Engineer: The target is a PIN domain protein from Cytophagaceae: MNLTDVPARYYFDTSIFGGYYDDEFLFETNLIFEKVLSGKIICLYSEIIEEELKKAPSRVTKLFNTLNDNQKEKIHISEEILMLAHEYITEKVVGETSLYDCIHIAAATVHQADALISWNFKHIVNSNRIIGYNHINSQRGLIQITIKSPREIL

The starting minibinder has 90 residues: MSFALAALLALERARDRVPKKHRDRISSEFLPRLLERKRAGRYAEGTPGYEEEVKELFRETVREALGDDDEDSEEIVEELVEELESFARR

Backbone model:
């Protein structure tokens, strides 16, 4: 595999899988999954997705489980990730505390995802919040995480 | 999953039993205390005794946040530890 064939490592929050069953998001979500199935994207995700999927319709869990192990990369939530997520909360990047969202962003940052993709415009794909997350990331010597919706990254 | 993550998830699940004021105080105190012990070289994930040390640190933090003003404080501490253990097995 040469460098131009290396798949992009995109971090998916749970909303991407829900988008497959939402008429508003279906078209772009399907294009993302086509890239996963063709090997152009590896789906990065974290272990907290299992807790989030318990609250989702079962068809969302089934979709997640249809991806093969070579199409997914599981991120273990380390204490480093938890400390970063906590800092996003205590520095008031988010107006209302959202532990899961902050863990997603911290996991994507620490594991150097090429992008975090999400349909969560309220808490994740939000320009003012992205500036805040990346300000903290810079202070810690971490990467600037790219956070986009599927519409923006396709 | 790690006991540190399991502790935070246990606090989130306890929103019906534990007021937000206490849950916020517990989370804001617990993680720095865990980091301090790790930086001191006391323990790391996978070492013997790590899990019991994290659970005891969590108990201490919960007790301090609840104080003597909560008649059910020890019951709440043990319920939170039980939830932590449940998440950790996942």
């Amino acid at each position: 595999m040469n460098l131009t064939d290396v798949p992009a490592r995109y971090y998916f929050d749970t909303s991407i899988f829900g988008g497959y069953y939402d008429d508003e998001f279906l078209f772009e979500t399907n294009l993302i999954f086509e890239k996963v199935l063709s090997g152009k994207i590896i789906c990065l995700y974290s272990e907290i997705i299992e807790e989030e999927l318990k609250k989702a319709p079962s068809r969302v869990t089934k979709l997640f489980n249809t991806l093969n192990d070579n199409q997914k990369e599981k991120i273990h939530i380390s204490e480093e990730i938890l400390m970063l997520a906590h800092e996003y909360i205590t520095e008031k990047v988010v107006g209302e505390t959202s532990l899961y969202d902050c863990i997603h962003i911290a996991a994507a940052t620490v594991h150097q995802a090429d992008a975090l993709i999400s349909w969560n415009f309220k808490h994740i794909v939000n320009s003012n919040r992205i500036i805040g997350y990346n300000h903290i990331n810079s202070q810690r010597g971490l990467i600037q995480i790219t956070i986009k919706s599927p519409r923006e990254i396709l | 999953m790690s006991f540190a993550l399991a502790a935070l998830l246990a606090l989130e699940r306890a929103r019906d039993r534990v007021p937000k004021k206490h849950r916020d105080r517990i989370s804001s105190e617990f993680l720095p205390r865990l980091l301090e012990r790790k930086r001191a070289g006391r323990y790391a994930e996978g070492t013997p005794g790590y899990e019991e040390e994290v659970k005891e640190l969590f108990r201490e933090t919960v007790r301090e946040a609840l104080g003597d003003d909560d008649e059910d404080s020890e019951e709440i501490v043990e319920e939170l530890v039980e939830e932590l253990e449940s998440f950790a097995r996942r």

What does the site look like?

Analyst: It is mostly helical, mixing hydrophobic and acidic side chains. Binder Leu5 rests against target Glu47, Ile48, Ile77 and Leu82, and binder Leu31 against Leu82, Met83 and His86. Binder Lys38 forms a salt bridge with target Glu79, while binder Arg13 and Arg90 pair with Glu51. All structures and binding effects here are computed estimates, untested by experiment.

Engineer: What happens with Ala4His/Leu35Asn/Arg90Leu in the binder?

Analyst: The predicted effect is strongly negative. Leu35 originally covers target Met83 and Arg90 pairs with target Glu51, but the changed binder cannot be placed reliably. Losing those contacts may matter, though no single change can be blamed. The start remains the incumbent, our best design so far.

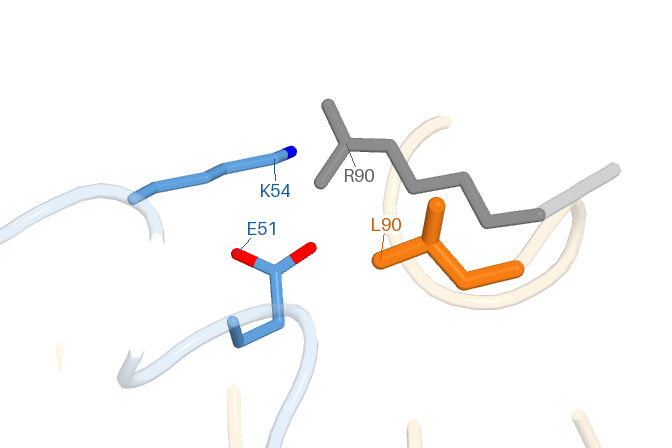
Arg90Leu, with the old side chain gray, the new one orange, and target Glu51 and Lys54 blue. In every panel, a dashed line is a polar contact in that particular model; the text counts only contacts that most of the models share.

Engineer: And Ser2Asn/Phe3Pro?

Analyst: This pair is predicted to improve binding and becomes the incumbent. Position 2 only grazes the target, shifting toward its Ser78, Glu79 and Leu82, and position 3 makes no lasting contact either way. Elsewhere, binder Pro32 gains contact with target His86, and binder Glu45 hydrogen-bonds to the target's Glu79 backbone. Proline may suit the start of helix 1.

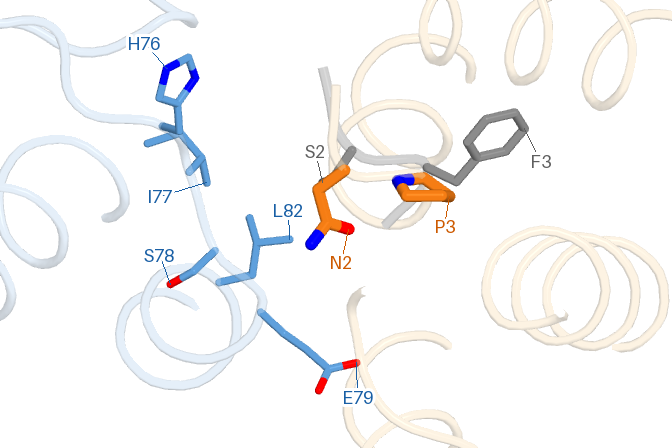
Ser2Asn/Phe3Pro near target Ile77, Ser78, Glu79 and Leu82.

Engineer: How does Asn2Pro/Leu9Tyr compare?

Analyst: Predicted affinity decreases, so neither is kept. Pro2 meets target Glu47 and His76, while Tyr9 touches target Glu51 and Tyr100 as leucine does. Binder Leu5 loses target Glu47, and binder Arg13 loses its salt bridge, but the cause remains unclear.

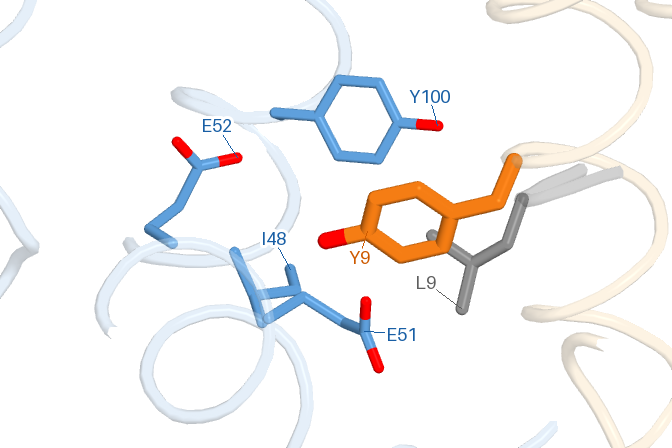
Leu9Tyr among target Ile48, Glu51, Glu52 and Tyr100.

Engineer: What about Leu31Gln?

Analyst: It is predicted to be very harmful and is dropped. This helix 2 leucine lies against target Leu82 and His86. Glutamine keeps Leu82 and hydrogen-bonds to the target's Glu79 backbone, but loses His86, while binder Pro32 and Leu35 lose their packing too. A polar amide seems a poor substitute for hydrophobic coverage here.

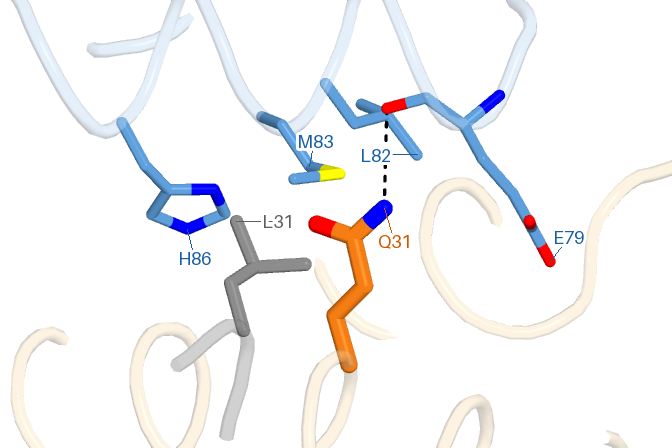
Leu31Gln facing target Glu79, Leu82, Met83 and His86.

Engineer: What does Ser28Met do?

Analyst: It is computed to be favorable and is carried forward. Serine hardly reaches target His86, whereas methionine lies along His86, Ile89 and Glu96 and makes a backbone hydrogen bond to His86. The long, flexible side chain probably covers unused surface, outweighing the loss of binder Arg13's salt bridge.

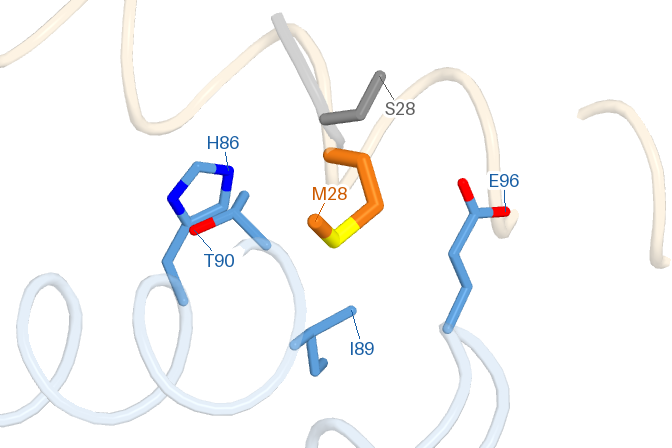
Ser28Met beside target His86, Ile89, Thr90 and Glu96.

Engineer: And Tyr50Phe?

Analyst: It is predicted to be harmless but no better, so the incumbent stays. Removing the hydroxyl removes a hydrogen bond to target Glu79, which suggests that bond is dispensable.

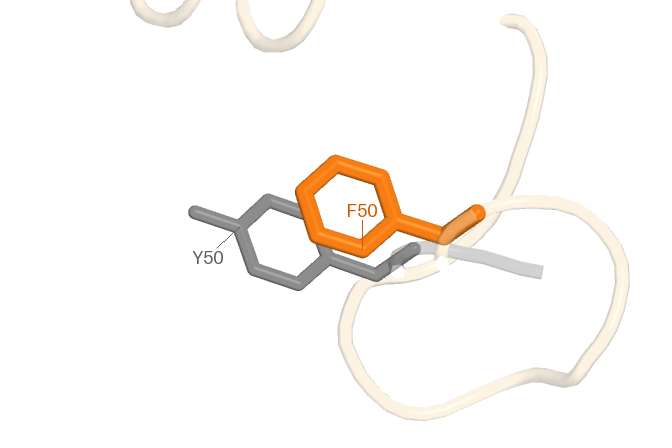
Tyr50Phe, with the old binder overlaid on the new pose and no target residue close enough to draw.

Engineer: How about Leu8Phe/Glu12Met?

Analyst: Predicted binding is about the same, and neither is adopted. Phe8 keeps target Leu99 and trades a backbone hydrogen bond to Tyr100 for packing against Tyr100 and Ile103. Position 12 goes from brushing target Tyr100 to contacting it along with Ile48, Glu51 and Glu52. However, binder Leu5 loses target Ile48 and Leu82, perhaps cancelling the gains.

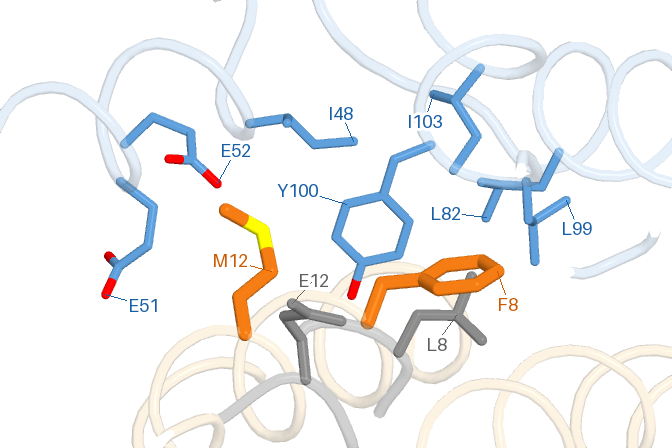
Leu8Phe/Glu12Met with target Ile48, Glu51, Leu99, Tyr100 and Ile103.

Engineer: What comes of Ser27Arg/Leu31Phe/Arg90Gln?

Analyst: This design is computed to be highly unfavorable and is discarded. Arg27, like serine, only skims the target. Phe31 adds target Met83 to leucine's contacts, but Gln90 gives up the salt bridge to target Glu51, and binder Leu8 and Leu9 lose backbone hydrogen bonds to target Tyr100. The lost charge or the bulkier ring could be responsible.

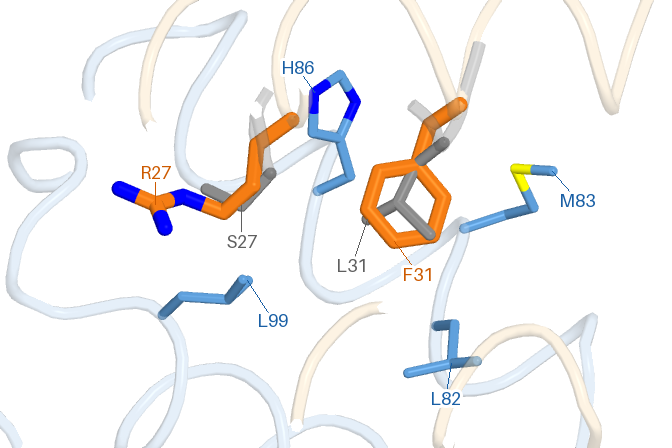
Ser27Arg/Leu31Phe near target Leu82, Met83, His86 and Leu99.

Engineer: And Leu34Gln/Glu45Lys?

Analyst: The predicted effect is neutral, leaving the incumbent in place. Neither new side chain holds a target contact. Leu34's packing against target Glu79 and Met83 disappears, as does Glu45's hydrogen bond. Removing the like-charge repulsion between binder Glu45 and target Glu79 may compensate.

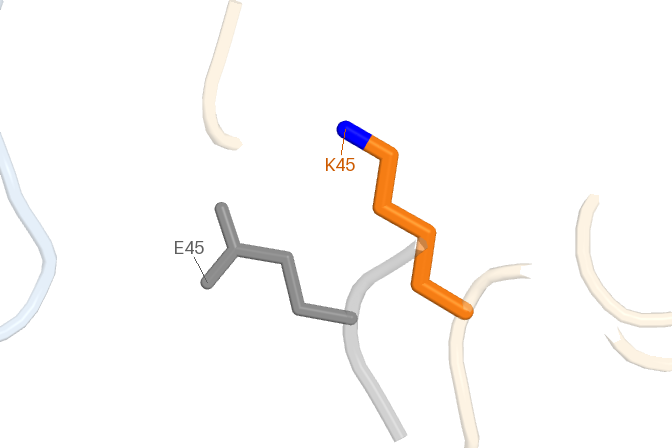
Glu45Lys, with the old binder overlaid on the new pose and no target residue within drawing range.

Engineer: What about Leu5Ile/Met28Tyr?

Analyst: Predicted affinity decreases sharply, so both are dropped. Ile5 keeps target Ile48 and Ile77 but loses Glu47 and Leu82. Tyr28 keeps target Ile89 and Glu96 but loses His86. Shape seems to matter beyond hydrophobicity, though the branched isoleucine and the rigid ring cannot be judged separately.

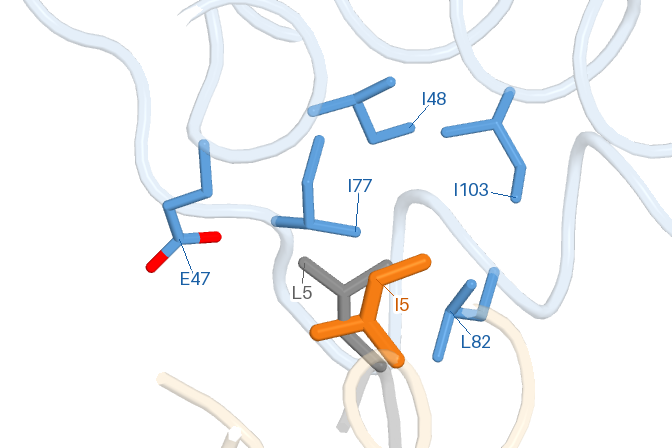
Leu5Ile among target Glu47, Ile48, Ile77 and Leu82.

Engineer: How does Asp24Arg fare?

Analyst: It is computed to be neutral and is not retained. Aspartate lightly touches target Glu96 and Thr97, while arginine forms a salt bridge with Glu96. Binder Lys20 meanwhile loses target Thr97. The new charge pair may barely repay the cost of displacing water.

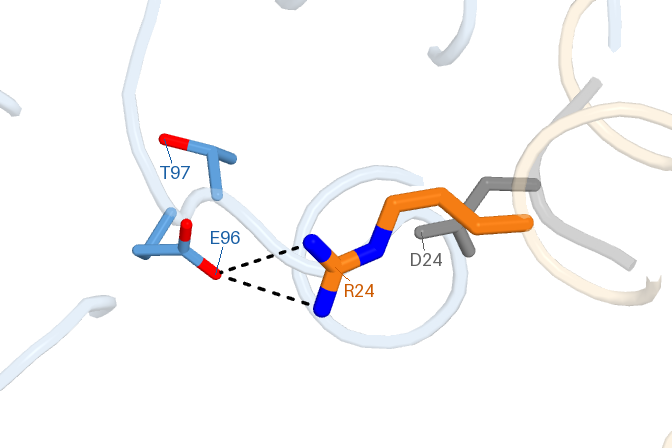
Asp24Arg beside target Glu96 and Thr97.

Engineer: And Leu9Phe?

Analyst: Predicted affinity hardly moves, so leucine stays. The ring extends contact from target Tyr100 to Glu47, Ile48 and Glu51, but the backbone hydrogen bond to Tyr100 goes, and binder Leu5 loses Ile48. The extra bulk may simply redistribute packing.

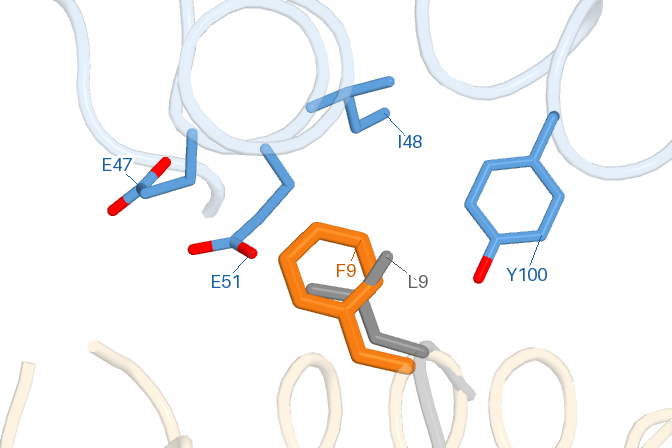
Leu9Phe with target Glu47, Ile48, Glu51 and Tyr100.

Engineer: What does Leu9Glu/Leu34Lys do?

Analyst: It is predicted to impair binding severely and is set aside. Glu9 still touches and hydrogen-bonds to target Tyr100, and Lys34 exchanges packing against target Glu79 and Met83 for a salt bridge with Glu79. An acid near the target's Glu47 and Glu51 is a plausible liability, but either change could contribute.

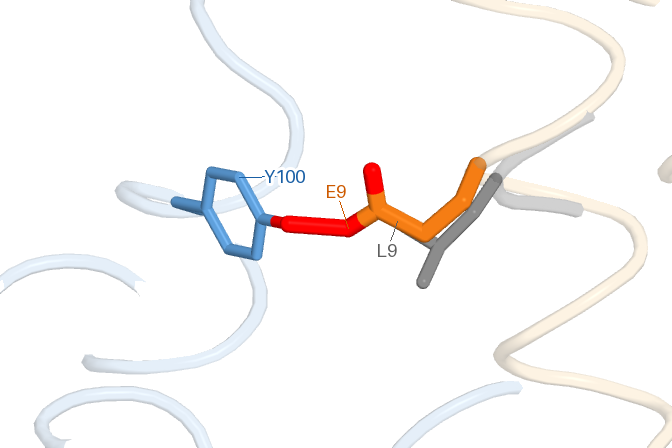
Leu9Glu near target Tyr100, with the old binder overlaid on the new pose.

Engineer: How about Leu34Ile/Lys38Arg?

Analyst: The predicted effect is positive, making this the incumbent. Ile34 keeps target Met83 but releases Glu79, while Arg38 preserves the salt bridge to Glu79 and also packs against it. Binder Glu45 gains target Ser78. Arginine's broad charged group may fit better, although its contribution is not isolated.

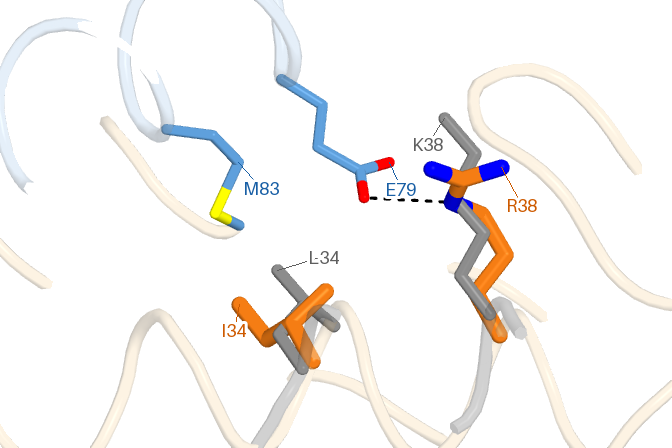
Leu34Ile/Lys38Arg facing target Glu79 and Met83.

Engineer: And Ala4Gly/Leu84Gln?

Analyst: The pair is predicted to be harmless, without displacing the incumbent. Position 4 just brushes target Leu82 before and after, and position 84 has no stable target contact. Binder Leu31 gains target Leu99, to no evident advantage.

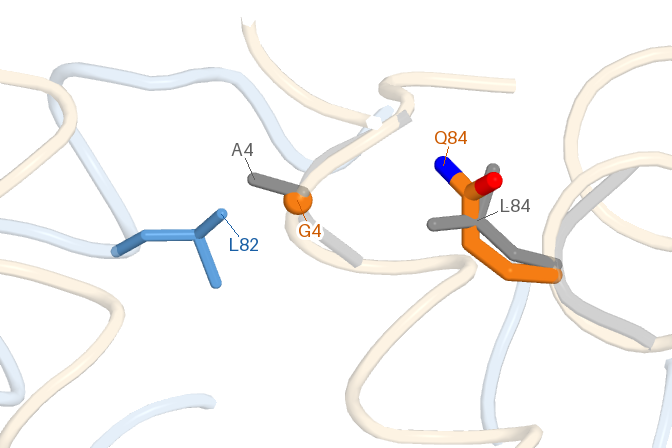
Ala4Gly/Leu84Gln, shown with target Leu82.

Engineer: What about Ala4Gly/Pro32Ala/Ile76Leu?

Analyst: Together they are predicted to be helpful, and all are kept. Gly4 still grazes target Leu82, Ala32 touches target His86 less than proline does, and position 76 stays off the interface. Binder Leu31 trades target Leu82 for Leu99, and binder Met28 loses its hydrogen bond. These contacts don't explain the gain. Removing a proline inside helix 2 might steady that helix.

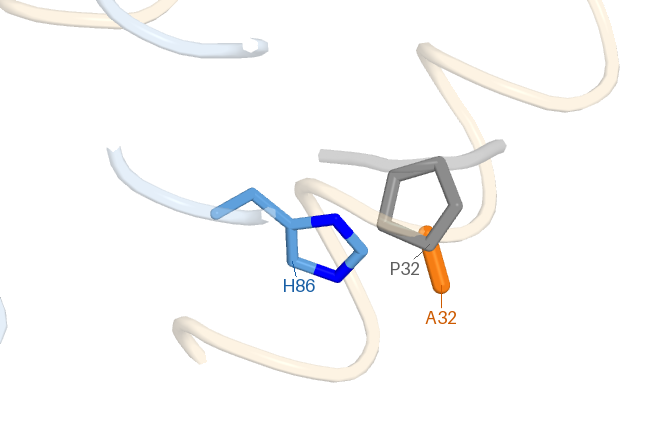
Pro32Ala beside target His86.

Engineer: Which design is best overall?

Analyst: That one, which carries Ser2Asn/Phe3Pro/Ala4Gly/Ser28Met/Pro32Ala/Leu34Ile/Lys38Arg/Ile76Leu. It is predicted to bind far better than the start, with a confidently modeled interface. Its sequence is: MNPGLAALLALERARDRVPKKHRDRISMEFLARILERRRAGRYAEGTPGYEEEVKELFRETVREALGDDDEDSEELVEELVEELESFARR

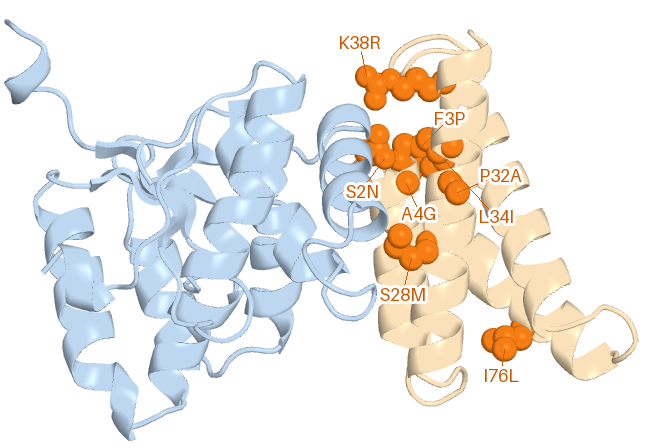
The final complex, with the target pale blue, the binder pale orange, and side chains that differ from the start as orange spheres.

Engineer: So what does this target want from a binder?

Analyst: The predictions favor nonaromatic hydrophobic side chains along the binder's first two helices. The clearest cases, each isolated by a single change, are Met28 across target His86, Ile89 and Glu96, and Leu31, which ends up against target Met83, His86 and Leu99. Binder Leu5 covers target Ile48 and Ile77, binder Leu8 and Leu9 meet Leu99 and Tyr100, and binder Ile34 and Leu35 cover Met83.

Around that core, the favored design places Arg37 and Arg38 by target Glu79, and Arg90 by target Glu51, though none is tested alone. It also has proline at the start of helix 1 and alanine in place of proline within helix 2.

The predictions argue most directly against polar glutamine at binder position 31. Combined changes also warn, less certainly, against isoleucine at 5, glutamate at 9, lysine at 34, aromatic rings at 28 or 31, and removing Arg90. Extra contacts alone are a weak guide, since phenylalanine at 9 and a new salt bridge from 24 both leave predicted binding about where it is.